The target was a GNAT family acetyltransferase from Enterococcus.

Target sequence: MTIEVDPHPYRPDEYDRFLQKIQQGKAIMMIENLNVLGALIYYPVTTPEHTFWEFELFVRPEEQGKGIAKKLLKQLLCCAEEQHIAFIQLHVLGTNPRAIRLYEYMRFKRMEEKNGTLFLANQWVDDFTYQLRLLKGKREADS

Starting design, a 63-residue minibinder: SFRVKVKQLDDPDSKEVVIDVDGLLEEASKVKRAIFEIEPDSGNPSEENQKLLEKVFKKLFKK

Modelled complex:
Amino acid sequence: MTIEVDPHPYRPDEYDRFLQKIQQGKAIMMIENLNVLGALIYYPVTTPEHTFWEFELFVRPEEQGKGIAKKLLKQLLCCAEEQHIAFIQLHVLGTNPRAIRLYEYMRFKRMEEKNGTLFLANQWVDDFTYQLRLLKGKREADS
Amino acid sequence: SFRVKVKQLDDPDSKEVVIDVDGLLEEASKVKRAIFEIEPDSGNPSEENQKLLEKVFKKLFKK
């Protein structure tokens, strides 16, 4: 599943962007036969109130719909719990309904006060922020 | 340097392996399907280690 990499579902390979960001060295990848099937890049964000993680997730188009994004995200959640991270966030475009369904299935909540728009490919596109609160011993206590 | 944790998905008895980025391609050639977690050992990675990671990723992201 291509998530947060390309606002247009028919855009070709966006892995060059991931390659540049993975050079920062914080990544979770699924590899099969020397090929990356999907990758997740995560990094800390610090505000006056909180330090939390944000992430970006990529799955090869031919490997989408096979549960790879879900497995990568589950691994990120385990890493975040081990490091006592209070919540994680992501940005997703409104033109990516598959990604939105995944995040909502994984119990992420849309942060309505943080929604925005971006101008991409000659159109305004919704830019949604989703958050999952992590508590010790559970991922999100309330729904 | 970078720390790399490898978790094989298709073998529940497999152990988690910890390697550095120098061994990443060799380890990836041994497994059918696995999750690789990459993070720096301390602070920001050196420029040399970043170039090594880029070289490794170029091989792994090729078609």

The site centred on the target strand from Lys26 to Glu32, which paired with the binder's third strand through backbone hydrogen bonds. The binder's second helix lay against target Tyr15, Leu19, Ile22, Met29 and Val36, while side chains of its third strand also reached target Gln75. All structures and effects on binding described here were computed, not measured. Each candidate was made from, and compared with, the best design so far, called the reference.

## Candidate 1: Ala34→Gly and Gln50→Met

When Ala34→Gly and Gln50→Met were applied, predicted binding strengthened. Gly34, in the third strand, kept the backbone hydrogen bond to target Ile31. In the second helix, Met50 settled against target Gln23, which the glutamine had only grazed. Binder Leu9 moved from target Met30 to Ile28 and Gln75, binder Ala28 met target Ile31, and binder Glu37 lost target Gln75. Neither change was tested alone here, and both were carried forward.

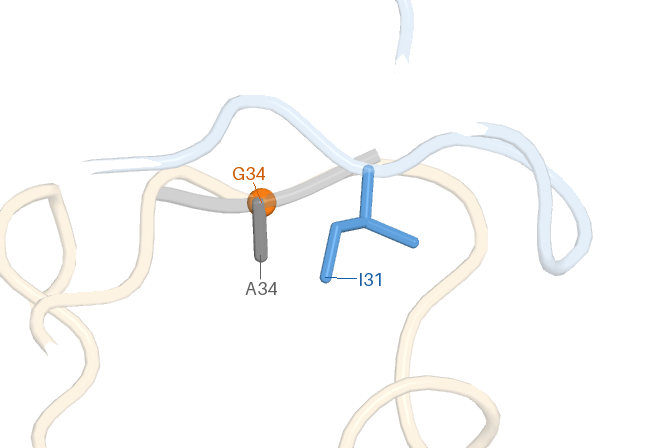
Ala34→Gly beside target Ile31, with the old side chain in gray, the new in orange and target residues in blue. Dashes in these pictures mark polar contacts in a single prediction; the text follows the consensus of the predictions, so the two can differ.

## Candidate 2: Lys32→Arg

The modelled effect of Lys32→Arg on binding was positive. This loop residue kept its backbone hydrogen bond to target Asn33 and added a salt bridge to target Glu32. Arginine's longer reach and broad charged tip probably suited that carboxylate. This became the reference.

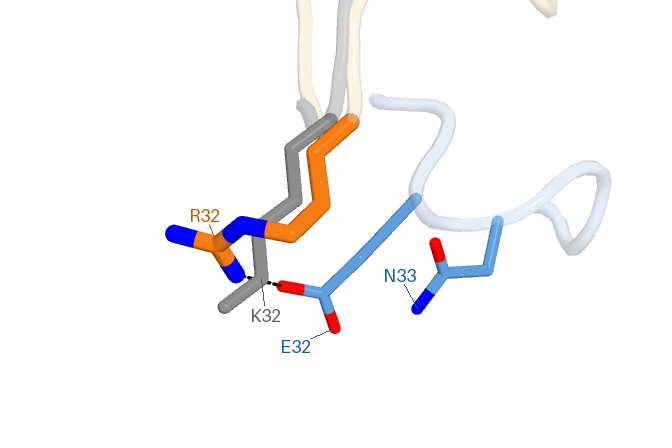
Lys32→Arg with target Glu32 and Asn33.

## Candidate 3: Ser29→Ala

With Ser29→Ala installed, the design was predicted to be an equivalent binder. Both residues rested against target Leu34 from the first helix, suggesting that the hydroxyl contributed little. The reference kept serine.

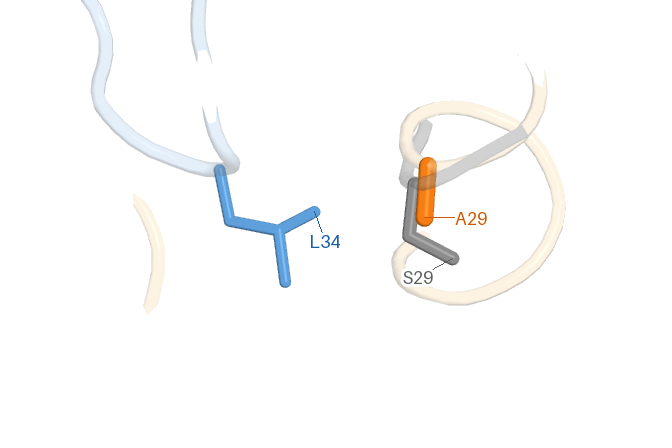
Ser29→Ala beside target Leu34.

## Candidate 4: Ala28→Glu

In a word, the prediction for Ala28→Glu was worse, and by a wide margin. The alanine, in the first helix, had touched target Ile31, whereas the variant could not be placed reliably on the target. A larger, charged group plausibly fitted poorly against that hydrophobic side chain.

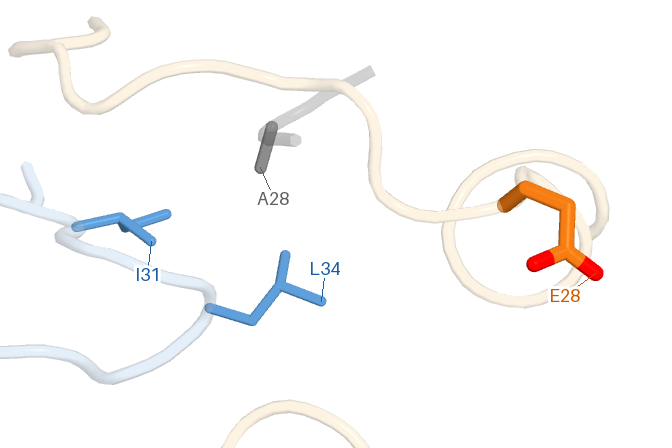
Ala28→Glu laid onto the reference pose, with target Ile31 and Leu34.

## Candidate 5: Gly34→Ala and Lys58→Arg

On evaluation, Gly34→Ala with Lys58→Arg was predicted to bind far more weakly than the reference. Position 34 still hydrogen-bonded to target Ile31, and position 58 still lay against target Tyr15. However, binder Leu9 lost target Ile28 and Gln75, and binder Ala28 lost target Ile31. This reversal of candidate 1's gains cast suspicion on the restored methyl group, although the two changes were not separated.

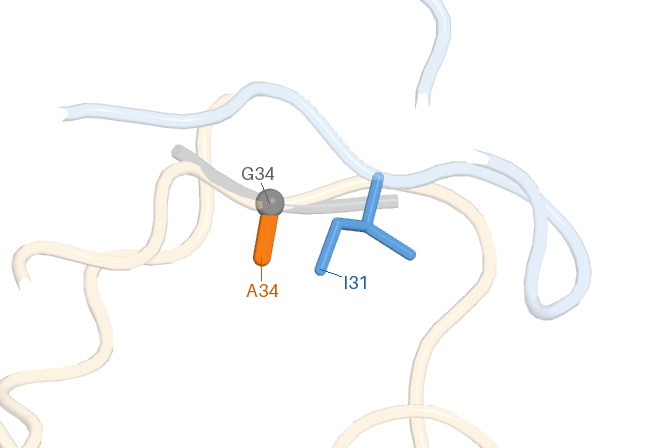
Gly34→Ala beside target Ile31.

## Candidate 6: Ile35→Arg and Glu39→Asp

Once Ile35→Arg and Glu39→Asp were introduced into the third strand, computed binding weakened greatly. Arg35 stayed against target Met30 but traded packing on target Gln75 for a hydrogen bond, and Asp39 gained a salt bridge to target Lys26. Packing was lost elsewhere, including that of binder Leu9 on target Ile28. The new polar contacts apparently failed to compensate, but neither change could be blamed alone.

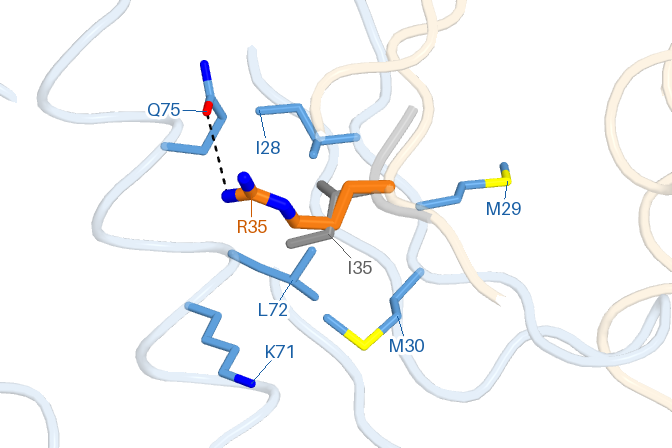
Ile35→Arg among target Ile28, Met29, Met30, Lys71, Leu72 and Gln75.

## Candidate 7: Arg32→Pro and Gly34→Ala

When Arg32→Pro and Gly34→Ala were applied, the modelled hold on the target weakened. Proline, with neither a charge nor a backbone NH, lost the salt bridge to target Glu32 and the hydrogen bond to target Asn33, and only brushed target Ile31. Binder Leu9 and Ala28 lost the same contacts as in candidate 5. Either change could have contributed.

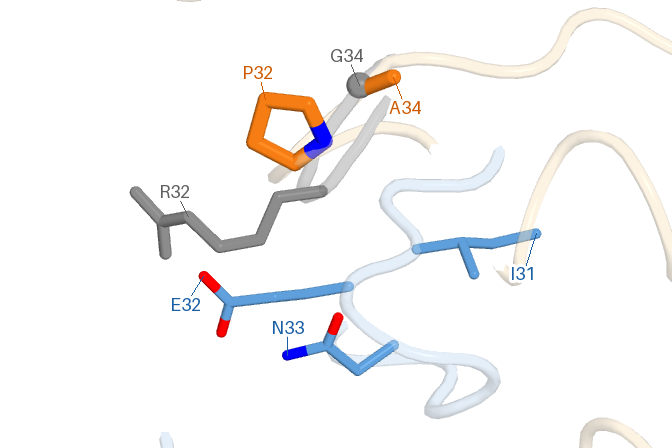
Arg32→Pro and Gly34→Ala with target Ile31, Glu32 and Asn33.

## Candidate 8: Gly34→Phe

The predicted effect of Gly34→Phe on binding was strongly negative. The backbone bond to target Ile31 survived, but binder Leu9 again left target Ile28 and Gln75, and binder Arg32 lost its bond to target Asn33. Together with the alanine variants, this suggested that a side chain here disturbed how neighbouring parts of the binder sat.

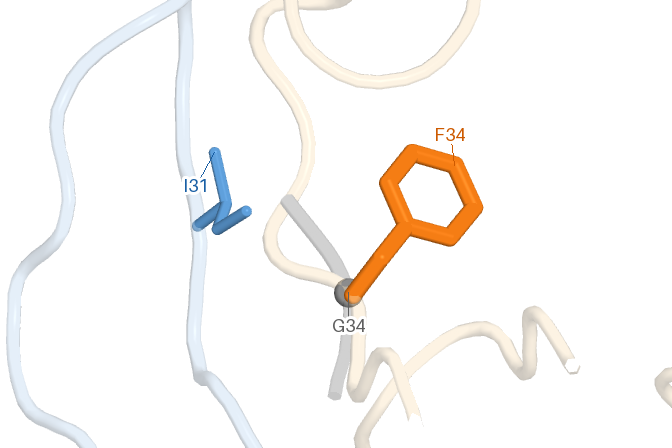
Gly34→Phe beside target Ile31.

## Candidate 9: Leu60→Tyr

With Leu60→Tyr installed, the design was expected to be an inferior binder. Leucine, late in the second helix, had nestled against target Ile31 and Leu34 and made a backbone hydrogen bond to target Val36. Tyrosine exchanged all of this for contact with target Phe58, probably because its ring did not fit the leucine's space.

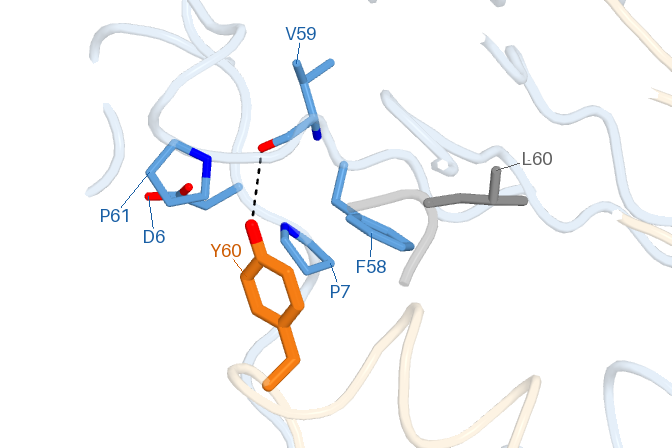
Leu60→Tyr near target Phe58, Val59 and Pro61, with the old binder laid onto the new pose.

## Candidate 10: Leu53→Met

Summed up in a word, the computed result of Leu53→Met was worse. From the second helix, leucine had pressed against target Ile22, which methionine scarcely reached. The branched, less flexible side chain seemed to fill this spot better.

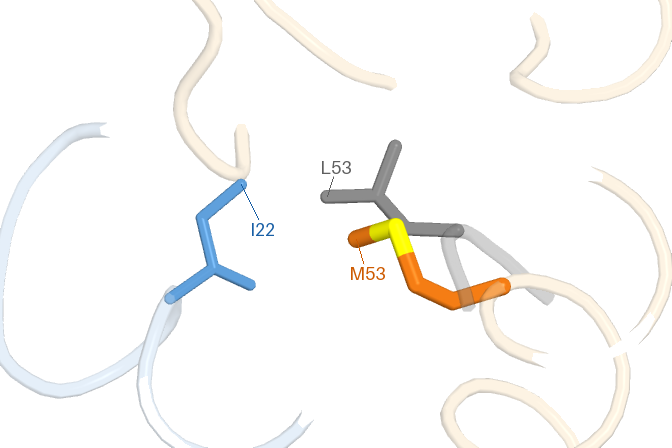
Leu53→Met beside target Ile22.

## Candidate 11: Glu39→Ile

Evaluation of Glu39→Ile gave weaker predicted binding than the reference. Both side chains lay against target Lys26, but isoleucine removed a negative charge beside that lysine, a likely cost even though no salt bridge had been modelled there in the reference. Binder Leu60 also slipped off target Ile31 and Leu34, so the cause may not have been purely local.

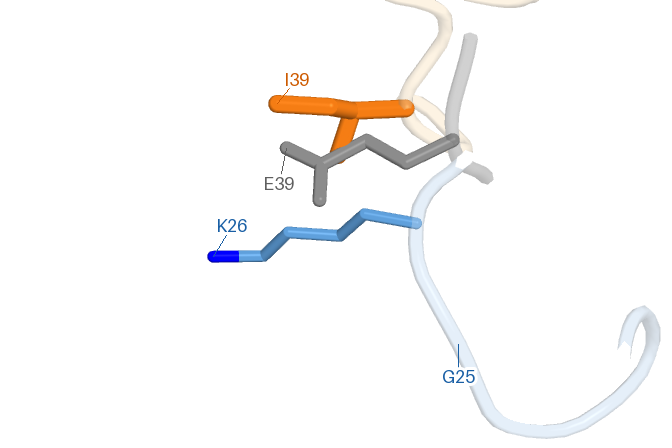
Glu39→Ile with target Gly25 and Lys26.

## Candidate 12: Glu54→Met

Once Glu54→Met was introduced into the binder, predicted binding improved. Glutamate, in the second helix, had touched only target Leu19, while methionine spread across target Asp16, Leu19 and Gln20. A flexible, uncharged chain probably covered the leucine better and avoided repulsion from the aspartate. This became the reference.

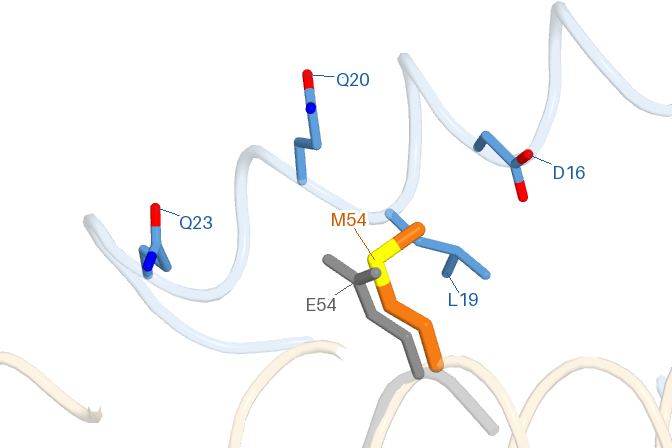
Glu54→Met with target Asp16, Leu19, Gln20 and Gln23.

## Candidate 13: Phe61→Val

When Phe61→Val was applied, binding was predicted to weaken. At the end of the second helix, phenylalanine had sat among target Tyr10, Tyr15, Met29, Val36 and Phe58, with a backbone hydrogen bond to target Arg60. Valine retained only Tyr15 and appeared too small for this largely aromatic pocket. The salt bridge from binder Arg32 to target Glu32 also disappeared.

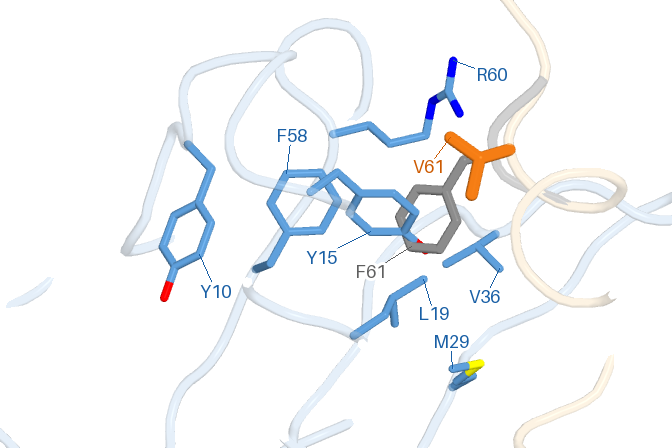
Phe61→Val among target Tyr10, Tyr15, Leu19, Met29, Val36, Phe58 and Arg60.

## Candidate 14: Phe36→Lys

The computed effect of Phe36→Lys on binding was severely negative. Phenylalanine, midway along the third strand, had bonded to the backbone of target Met29 and leaned on target Ile31. No dependable arrangement emerged for the lysine variant, perhaps because it put a charge in hydrophobic surroundings.

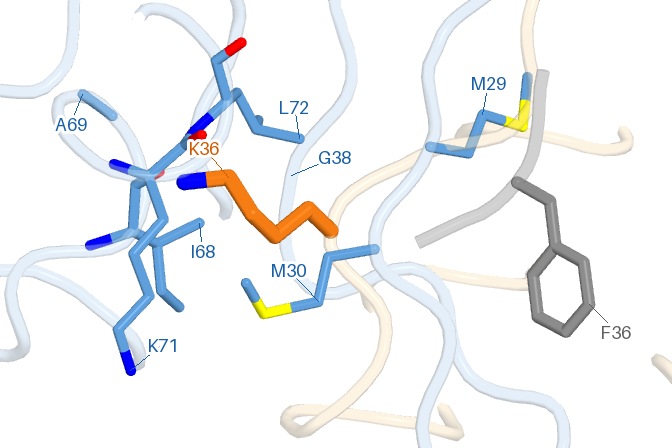
Phe36→Lys laid onto the reference pose, with target residues including Met29, Met30, Ile68 and Leu72.

## Candidate 15: Phe36→Tyr

With Phe36→Tyr installed, the design was modelled as a far inferior binder. Tyrosine kept the contacts with target Met29 and Ile31, so these did not explain the drop. Nearby, binder Ala28 lost target Ile31, and binder Arg32 lost target Glu32 and Asn33. Taken with the lysine result, this suggested that the position tolerated little polarity, even a hydroxyl.

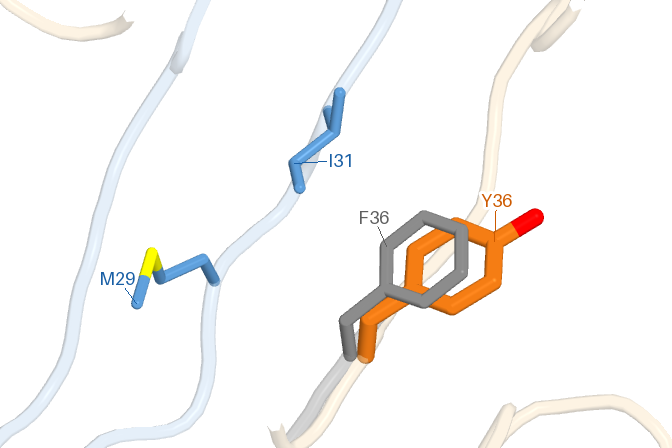
Phe36→Tyr with target Met29 and Ile31.

## Candidate 16: Lys63→Trp

The word for the predicted effect of Lys63→Trp was neutral. The terminal lysine had only skimmed target Arg60. Tryptophan reached target Tyr15, while binder Met54 lost target Gln20. An extra contact from a presumably mobile chain end seemed to be worth little, and the change was not kept.

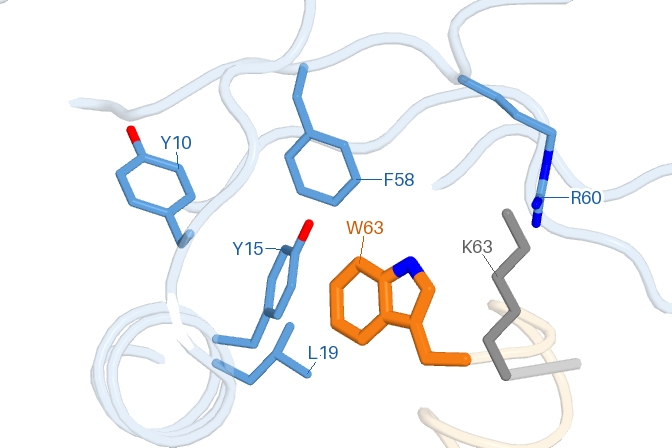
Lys63→Trp with target Tyr10, Tyr15, Leu19, Phe58 and Arg60.

## Candidate 17: Leu60→Tyr with Met54 present

Evaluated on the reference that now carried Met54, Leu60→Tyr gave far weaker predicted binding. Tyrosine again abandoned target Ile31, Leu34 and Val36, this time for target Phe58, Val59 and Arg60. The binder shifted on the target, its Pro40 leaving target Ile22 and its Phe57 leaving target Leu19. The larger ring thus appeared to fit poorly in both backgrounds.

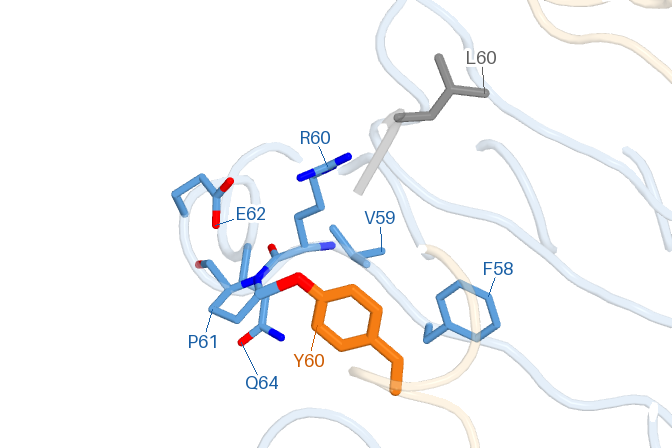
Leu60→Tyr near target Phe58, Val59 and Arg60, with the old binder laid onto the new pose.

## The resulting design

The best design was candidate 12, which carried Lys32→Arg, Ala34→Gly, Gln50→Met and Glu54→Met. It was predicted to bind far better than the start, and its interface was modelled with confidence.

Final sequence: SFRVKVKQLDDPDSKEVVIDVDGLLEEASKVRRGIFEIEPDSGNPSEENMKLLMKVFKKLFKK

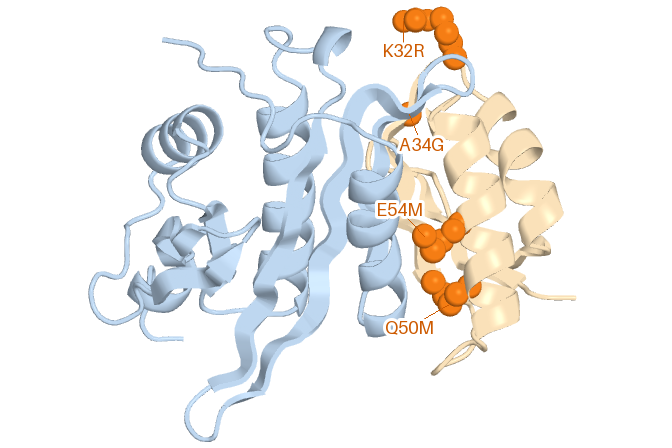
The whole final complex, with the target in pale blue, the binder in pale orange and side chains that differ from the start as orange spheres.

## What the predictions favored

The predictions favored a binder strand whose positions 34, 36 and 38 paired with the backbone of target Ile31, Met29 and Ala27. Glycine was preferred at 34 and phenylalanine at 36, with a small alanine at 28 against target Ile31. Complementary charges suited the strand's ends: arginine at binder position 32 facing target Glu32, and an acidic residue at 39 facing target Lys26.

Along the second helix they favored hydrophobic side chains of the right shape. Binder Met50, Leu53, Met54 and Phe57 covered the target helix from Asp16 to Gln23, binder Leu60 fitted against target Ile31 and Leu34, and binder Phe61 filled the aromatic pocket. Binder positions 29 and 63 tolerated the one substitution tried at each. The predictions argued against glutamate at 28, bulk at 34, polar groups at 36, methionine at 53, tyrosine at 60 and a small side chain at 61.